The target is an ABM domain-containing protein from Archaea, or possibly a single domain of it. The site of interest is a patch where a short stretch of helix, a strand and their adjoining loops meet, and the binder is a 126-residue nanobody.

Target sequence: MRLTYIEIVKQKVISSRPLGKSMYCRVNHIQFEASKGDEIMELLESKRATMEALPGIQSICTIVTGEGEITSFAVYDTKDNFDAAAAEVGKIMGGFAAYFTAPPVSKEGPAIFNL

Starting nanobody: EVQLVESGGGLVQAGGSLRLFCAASGFPVSAHLVAWLRQAPGKRREWVADILWRRLISYADSVKDRFTISRDNAKNTVSLQMNSLKPEDTAIYFCARPEKLSLYVLARNEDDFAYWGQGTQVTVSS

A model of the two together, with the target as the first chain:
């Protein structure tokens, strides 16, 4: 009796078990008029409570990536909560739209690694 | 033409205070990183503090909690309030701006800055 290559590969895959559902994330790259950084920071702060109340939100981190550019990362506990938050996120983004100098670039996806 | 002009330097006793001003022209201080650097005798210019936005402010460890950088957009000026001054704060203080802020280049070395004022002397006596 001998194991085939496929059976050996299946044994390795079966022993590598995921621990649960992946978190779900959004990345936004936002360009705005460089002299409006103070207004952007004030608007971010005014939305703090609304952002904290988003379904399943775990973390929002916004970094400066240029003098008229910020990049924001949002982490949700599940895709279902990410989807449930979509309408409110759209309203929040609408509050920033007057400052945009280009359409926001957005990406979304499941987390494949987090600490 | 981008110009920066410092003022407010002088002689002060240890423990005293001074306020420096940087008057900018040719660009809005609200749209650019503006920094203070200082040069002690025989040394390279060292970074002291910077401001990009009202709350995006950084300080060198040696001046933290004693110095406060601030900005007045209407007057197009950046200020440095210096409290609890020590003899080691004696230097020529420069206001400076990089050509462009870059994600991969920290504006902390004198070589990172493109535009400089003439400097203002601060002398702290024992």
């Amino acid at each position: 009796m001998r194991l085939t290559y496929i059976e050996i590969v299946k044994q390795k895959v079966i022993s590598s078990r995921p621990l649960g559902k992946s978190m779900y994330c959004r990345v936004n790259h936002i360009q705005f008029e460089a002299s409006k950084g103070d207004e952007i920071m004030e608007l971010l702060e005014s939305k703090r409570a609304t952002m904290e109340a988003l379904p399943g939100i775990q973390s929002i981190c916004t970094i400066v990536t240029g003098e008229g550019e910020i990049t924001s990362f949002a982490v949700y506990d599940t895709k279902d909560n990410f989807d449930a938050a979509a309408a409110e996120v759209g309203k929040i983004m609408g509050g920033f739209a007057a400052y945009f100098t280009a359409p926001p670039v957005s990406k979304e996806g499941p987390a494949i690694f987090n600490l | 033409e981008v110009q920066l002009v410092e003022s407010g330097g002088g002689l002060v006793q240890a423990g005293g205070s001074l306020r420096l001003f940087c008057a900018a022209s040719g660009f809005p201080v609200s749209a650019h990183l503006v920094a203070w650097l200082r040069q002690a005798p025989g040394k390279r210019r060292e970074w002291v503090a910077d401001i990009l936005w009202r709350r995006l402010i950084s300080y060198a460890d040696s001046v933290k909690d004693r110095f406060t950088i601030s900005r007045d957009n209407a007057k197009n000026t950046v200020s440095l309030q210096m409290n609890s001054l020590k003899p080691e704060d004696t230097a020529i203080y420069f206001c400076a701006r990089p050509e462009k802020l870059s994600l991969y280049v920290l504006a902390r070395n004198e070589d990172d800055f493109a535009y400089w004022g003439q400097g203002t002397q601060v002398t702290v006596s024992s």

Residues are numbered sequentially along each chain, without an antibody scheme. The target's helix supplies Gly37, Asp38, Met41 and Glu42, its strand Val64, Thr65 and Gly66, and its loops Ala34, Ser35 and Glu67. All the structures and outcomes here are model predictions, untested in the lab.

The first round, S30T+R54G+R55H+L56Y, edits the binder's CDR1 and CDR2 loops. The starting design cannot be placed reliably on the target, so the old contacts are unknown. Does this variant gain or lose predicted affinity? It loses affinity, and its placement is still uncertain. Removing two arginines near an acidic patch could be costly, but no contacts confirm that.

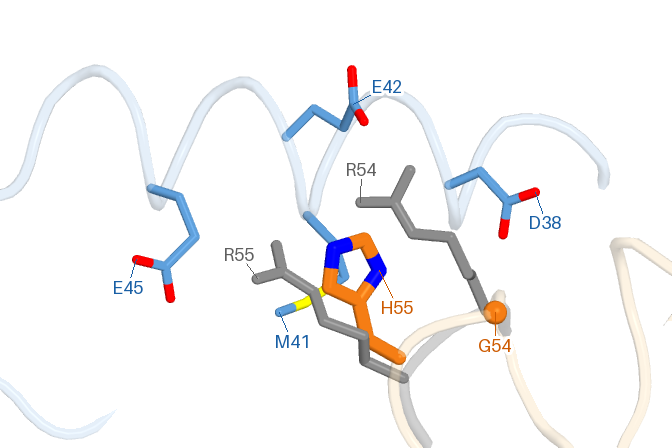
R55H and R54G near target Asp38, Met41, Glu42 and Glu45, with old side chains in gray, new ones in orange and target residues in blue. Throughout, dashed lines are the polar contacts of just the one model drawn; the discussion ignores those that don't recur across predictions.

Y104G strips an aromatic ring, with no known partner, from CDR3 of the starting design. What would you anticipate for binding? The prediction is essentially no change. Gly104 makes no lasting contact with the target, and the edit is set aside.

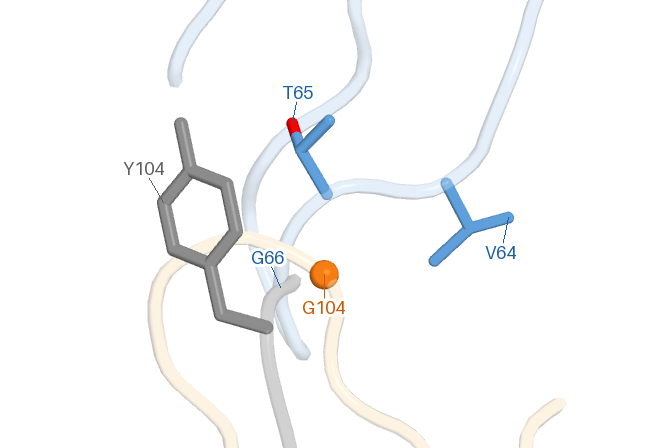
Y104G near target Val64, Thr65 and Gly66, with the old binder laid onto the new pose.

S30H+H32A+L56F alters CDR1 and puts a ring in CDR2, again where the old contacts are unknown. Is predicted binding up, down or flat? Down. There is no trustworthy pose to explain why, and the starting design stays.

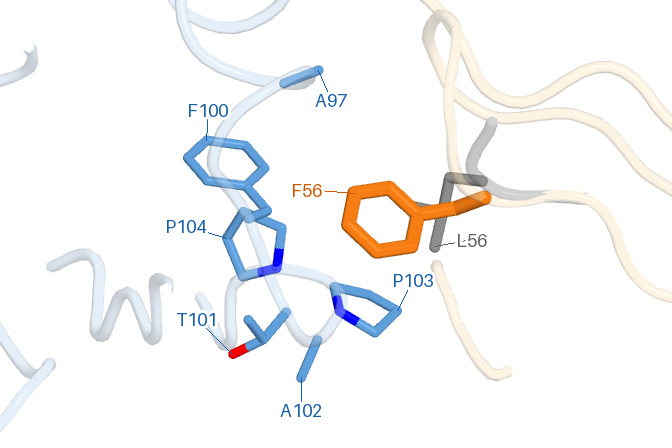
L56F near target Ala97 and Phe100 through Pro104, with the old binder laid onto the new pose.

S58N+K100R+L103G+Y104G combines a CDR2 edit with three in CDR3, still with no earlier contacts to go on. Does it help or harm? It is predicted to help, and this becomes the best design so far.

The binder now has a definable pose. Its Gly103 forms a backbone-to-backbone hydrogen bond with target Thr65 and its Arg100 grazes target Glu67, while Asn58 and Gly104 have no consistent partner. Shedding two bulky side chains may let CDR3 lie against the target's strand. No single edit can take the credit, though Y104G alone was not enough.

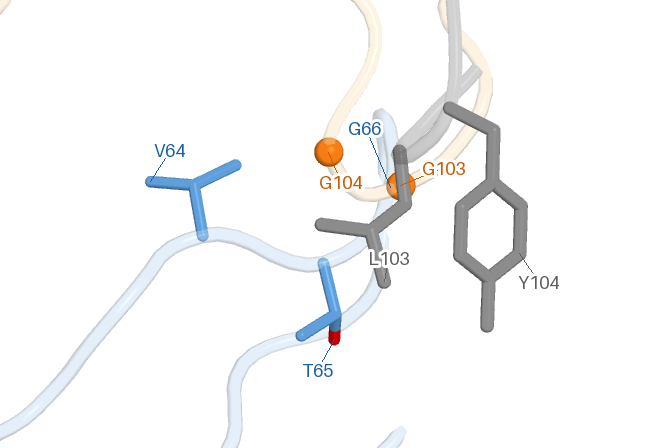
L103G and Y104G beside target Val64, Thr65 and Gly66.

Binder Trp53, in CDR2, rests against target Phe32, Gly37, Met41, Val64 and Ile70. Imagine a version that differs only by W53L. How would its affinity compare? Its computed affinity is higher, and the edit is kept.

Leu53 covers just Gly37 and Met41, but contacts appear elsewhere. Binder His32 leans on target Glu67 and hydrogen bonds to it, and binder Leu101 pairs its backbone with that of Glu67. The smaller hydrophobic side chain probably suits this nonpolar patch while letting the other loops settle closer.

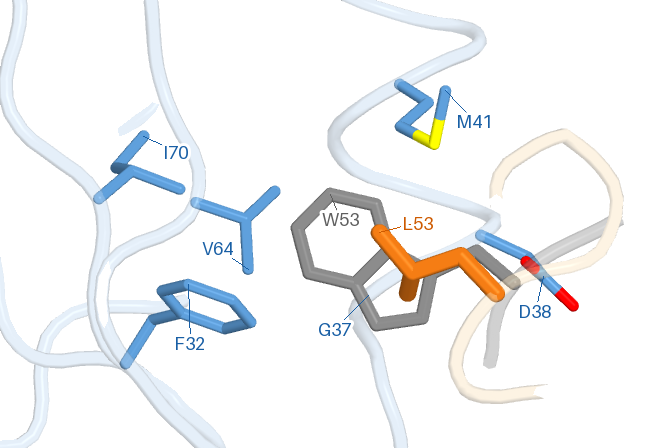
W53L among target Phe32, Gly37, Asp38, Met41, Val64 and Ile70.

Next comes H32R+L33F+R55S. In CDR1, His32 and the backbone of Leu33 hydrogen bond to target Glu67. In CDR2, Arg55 lies against target Met41 and forms a salt bridge with Glu45. Is affinity gained or lost? The model predicts a gain, and all three edits carry forward.

Arg32 now makes a salt bridge with Glu67, and Phe33 retains the backbone bond. Ser55 gives up the Glu45 bridge and only brushes Met41. Pairing a positive charge with Glu67 is a plausible source of the gain, although the edits cannot be separated.

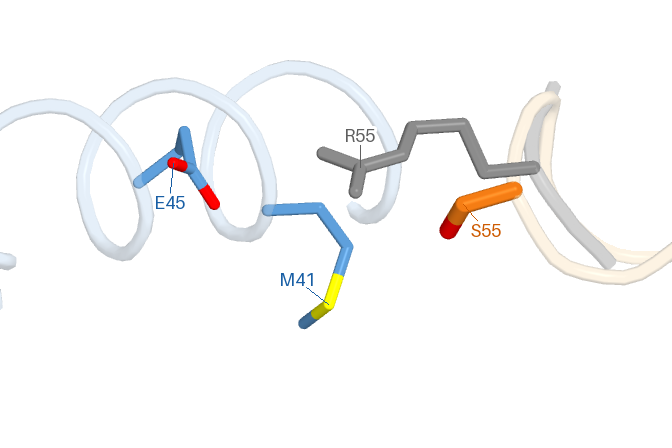
R55S beside target Met41 and Glu45.

Binder Phe33 holds target Glu67 through its backbone. What would you expect from F33E? Predicted binding is about the same, so Phe33 stays.

Glu33 has no stable target contact, and the pose shifts. Binder Leu101 and Gly103 gain contacts with target Gly66, while Leu101 loses its backbone pairing with Glu67. Binder Leu53 and Leu56 also stop packing against target Met41 and Val64, respectively. These gains and losses may roughly cancel.

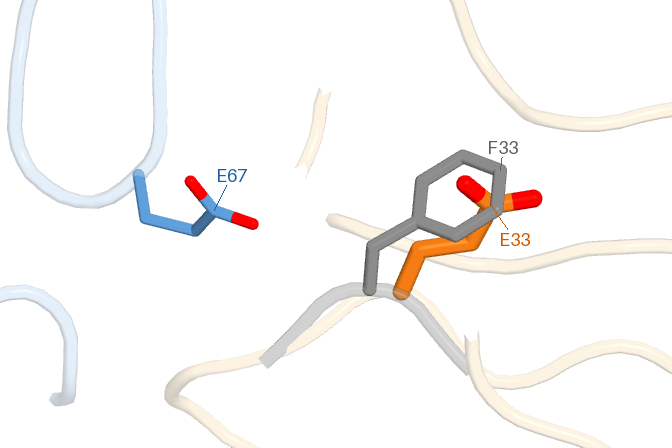
F33E near target Glu67.

F33Y+L53I+R54K+S55E changes that same Phe33 and three CDR2 residues. Leu53 sits on target Gly37 and Met41, and Ser55 skims Met41. Arg54 forms salt bridges with target Asp38 and Glu42, and also meets Asp38 through packing and a backbone hydrogen bond. Up, down or flat? Predicted binding is sharply down, and the edits are dropped.

The variant has no dependable pose. Lysine may not reproduce arginine's reach across two carboxylates, Glu55 adds negative charge beside an acidic helix, and isoleucine branches differently from leucine. Any of the four edits could contribute.

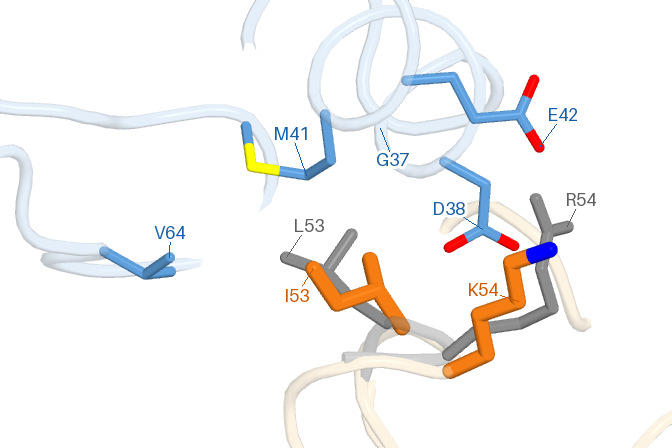
L53I and R54K near target Gly37, Asp38, Met41, Glu42 and Val64, with the variant laid onto the earlier design's pose.

Binder Arg32 has its salt bridge with target Glu67. Does R32K help or harm? Neither, really, according to the prediction, and Arg32 remains. Lys32 makes the same bridge, which suggests that either positive side chain will serve. A hydrogen bond from binder Ser102 to target Glu69 disappears at no evident cost.

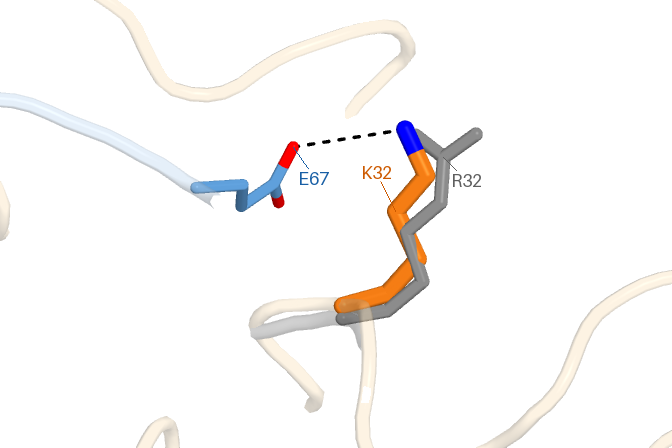
R32K beside target Glu67.

Now picture the best design so far with S30G+A31S+R100H. In CDR1, Ser30 rests on target Ser35 and hydrogen bonds to its backbone, while Ala31 nestles against Ala34 and Ser35. In CDR3, Arg100 lightly touches target Glu67 and Glu69. How does the variant compare? Its modelled affinity is much lower, and it is discarded.

Gly30 loses the hydrogen bond and keeps only glancing contact with Ala34 and Ser35. Ser31 still sits against both, and His100 just reaches Glu67. The Ser102 bond goes too, but R32K tolerated that. Losing Ser30's hold on the target loop is a reasonable suspect, though the other edits may share the blame.

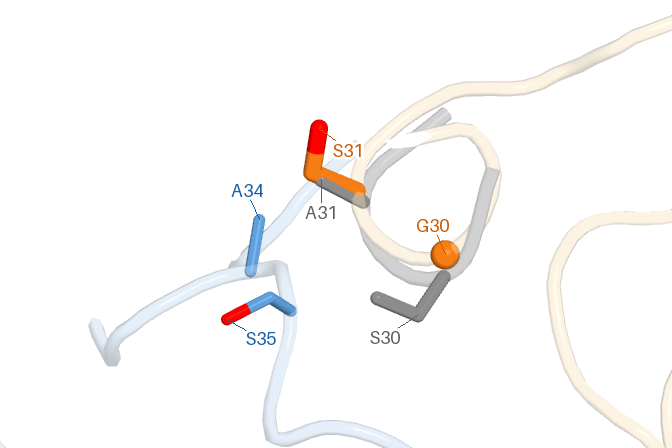
A31S and S30G beside target Ala34 and Ser35.

P28N+A31K+R54Y replaces binder Pro28, a CDR1 residue with no regular partner, along with Ala31 against target Ala34 and Ser35, and Arg54 against target Asp38 and Glu42. Does it gain or lose affinity? It is predicted to lose a great deal, and is not kept.

The binder can no longer be placed with confidence. Tyrosine cannot replace Arg54's salt bridges, and lysine may be too long for the space Ala31 occupies.

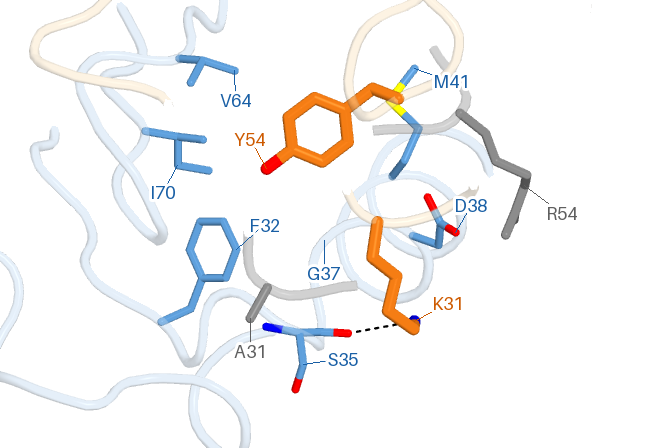
R54Y and A31K with target residues including Ser35, Gly37, Asp38 and Met41.

A31G+L52V+R54H revisits Ala31 at the target loop and Arg54 at the acidic helix, and shortens CDR2's Leu52, which grazes target Val64, Gly66 and Glu67. What outcome would you anticipate? The prediction is a steep decline, so the best design so far stands.

Again no reliable pose emerges. Glycine removes a packing methyl group, and histidine is shorter than arginine and mostly uncharged. Every variant that replaces Arg54 has fared worse, which points to its importance, but each also carried other edits.

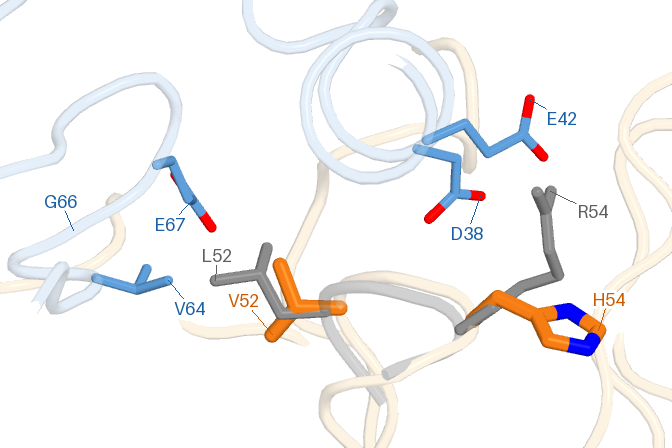
R54H and L52V near target Asp38, Glu42, Val64, Gly66 and Glu67, with the variant laid onto the earlier design's pose.

In CDR3, Leu101 lies against target Glu67 and hydrogen bonds to it through its backbone. Is binding up, down or flat after L101Y? It is computed to be flat, and leucine stays.

Tyr101 spreads over target Gly66 and Glu67 without those hydrogen bonds. The bonds from binder Ser102 to target Glu69 and from binder Gly104 to target Thr65 also go. The ring's broader packing may make up the difference.

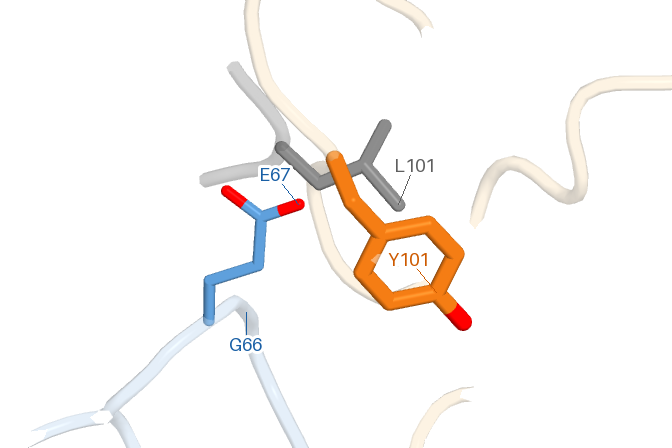
L101Y beside target Gly66 and Glu67.

Binder Pro28 has no persistent contact with the target. Does P28S help or harm? Neither, in the prediction, and it is not adopted. Ser28 finds no partner either, so this position probably matters little to the interface.

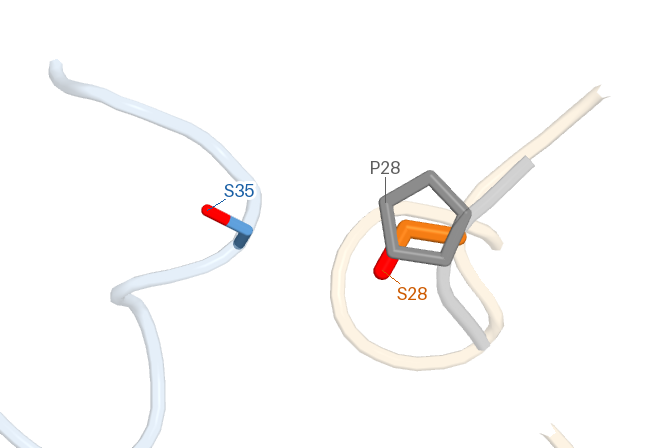
P28S near target Ser35.

In CDR3, Ser102 hydrogen bonds to target Glu69, while Asp112 has no steady partner. How would a version with S102E+D112E compare? Its predicted affinity is higher, and both edits are kept.

Neither new glutamate holds a contact with the target. The pose shifts, and the backbone-to-backbone bonds from binder Leu101 to target Glu67 and from binder Gly103 to target Thr65 are lost. The contacts do not explain this gain.

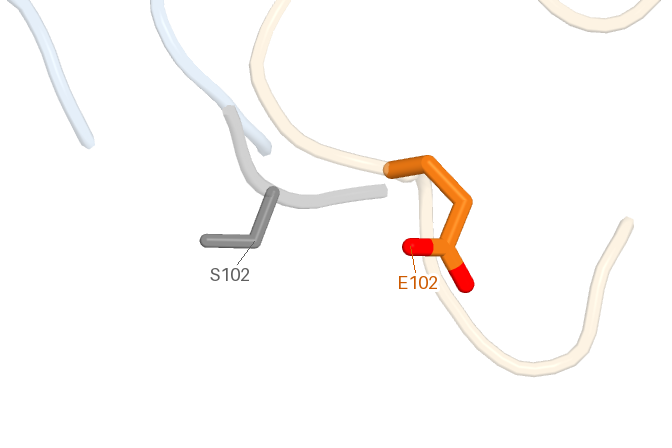
S102E with the old binder laid onto the new pose, and no target residue close enough to be drawn.

That variant is the best overall, carrying H32R+L33F+W53L+R55S+S58N+K100R+S102E+L103G+Y104G+D112E. It is predicted to bind far better than the starting design, although confidence in its modelled interface is only moderate.

Final nanobody: EVQLVESGGGLVQAGGSLRLFCAASGFPVSARFVAWLRQAPGKRREWVADILLRSLINYADSVKDRFTISRDNAKNTVSLQMNSLKPEDTAIYFCARPERLEGGVLARNEDEFAYWGQGTQVTVSS

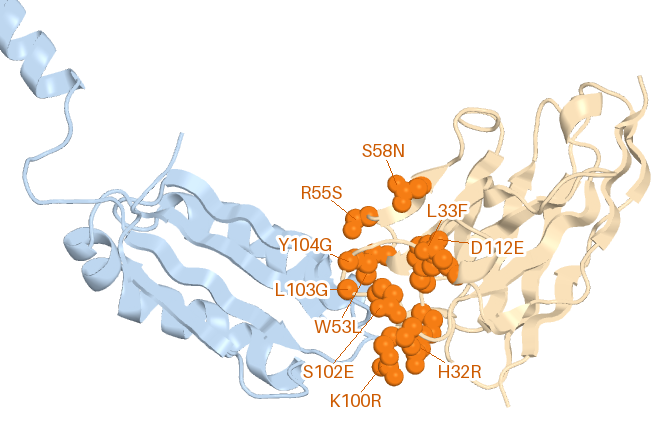
The whole final complex, with the target in pale blue, the binder in pale orange and side chains that differ from the start as orange spheres.

For this target, the predictions favor positive charges aimed at two acidic spots. Binder Arg54 bridges target Asp38 and Glu42, with framework Arg71 joining it at Asp38. Arginine or lysine at binder position 32 pairs with target Glu67, which also takes hydrogen bonds from the backbones of binder Phe33 and Leu101.

Around those charges, the predictions favor modest side chains: leucine over tryptophan at position 53 against target Gly37, Ser30 and Ala31 against the target's Ala34 and Ser35 loop, and perhaps glycines at 103 and 104. Binder positions 28, 33 and 101 each tolerate the single edit tried there. The warnings all come from combined edits, but they argue against replacing Arg54, putting an acidic residue next to it, or disturbing the small Ser30 and Ala31 pair.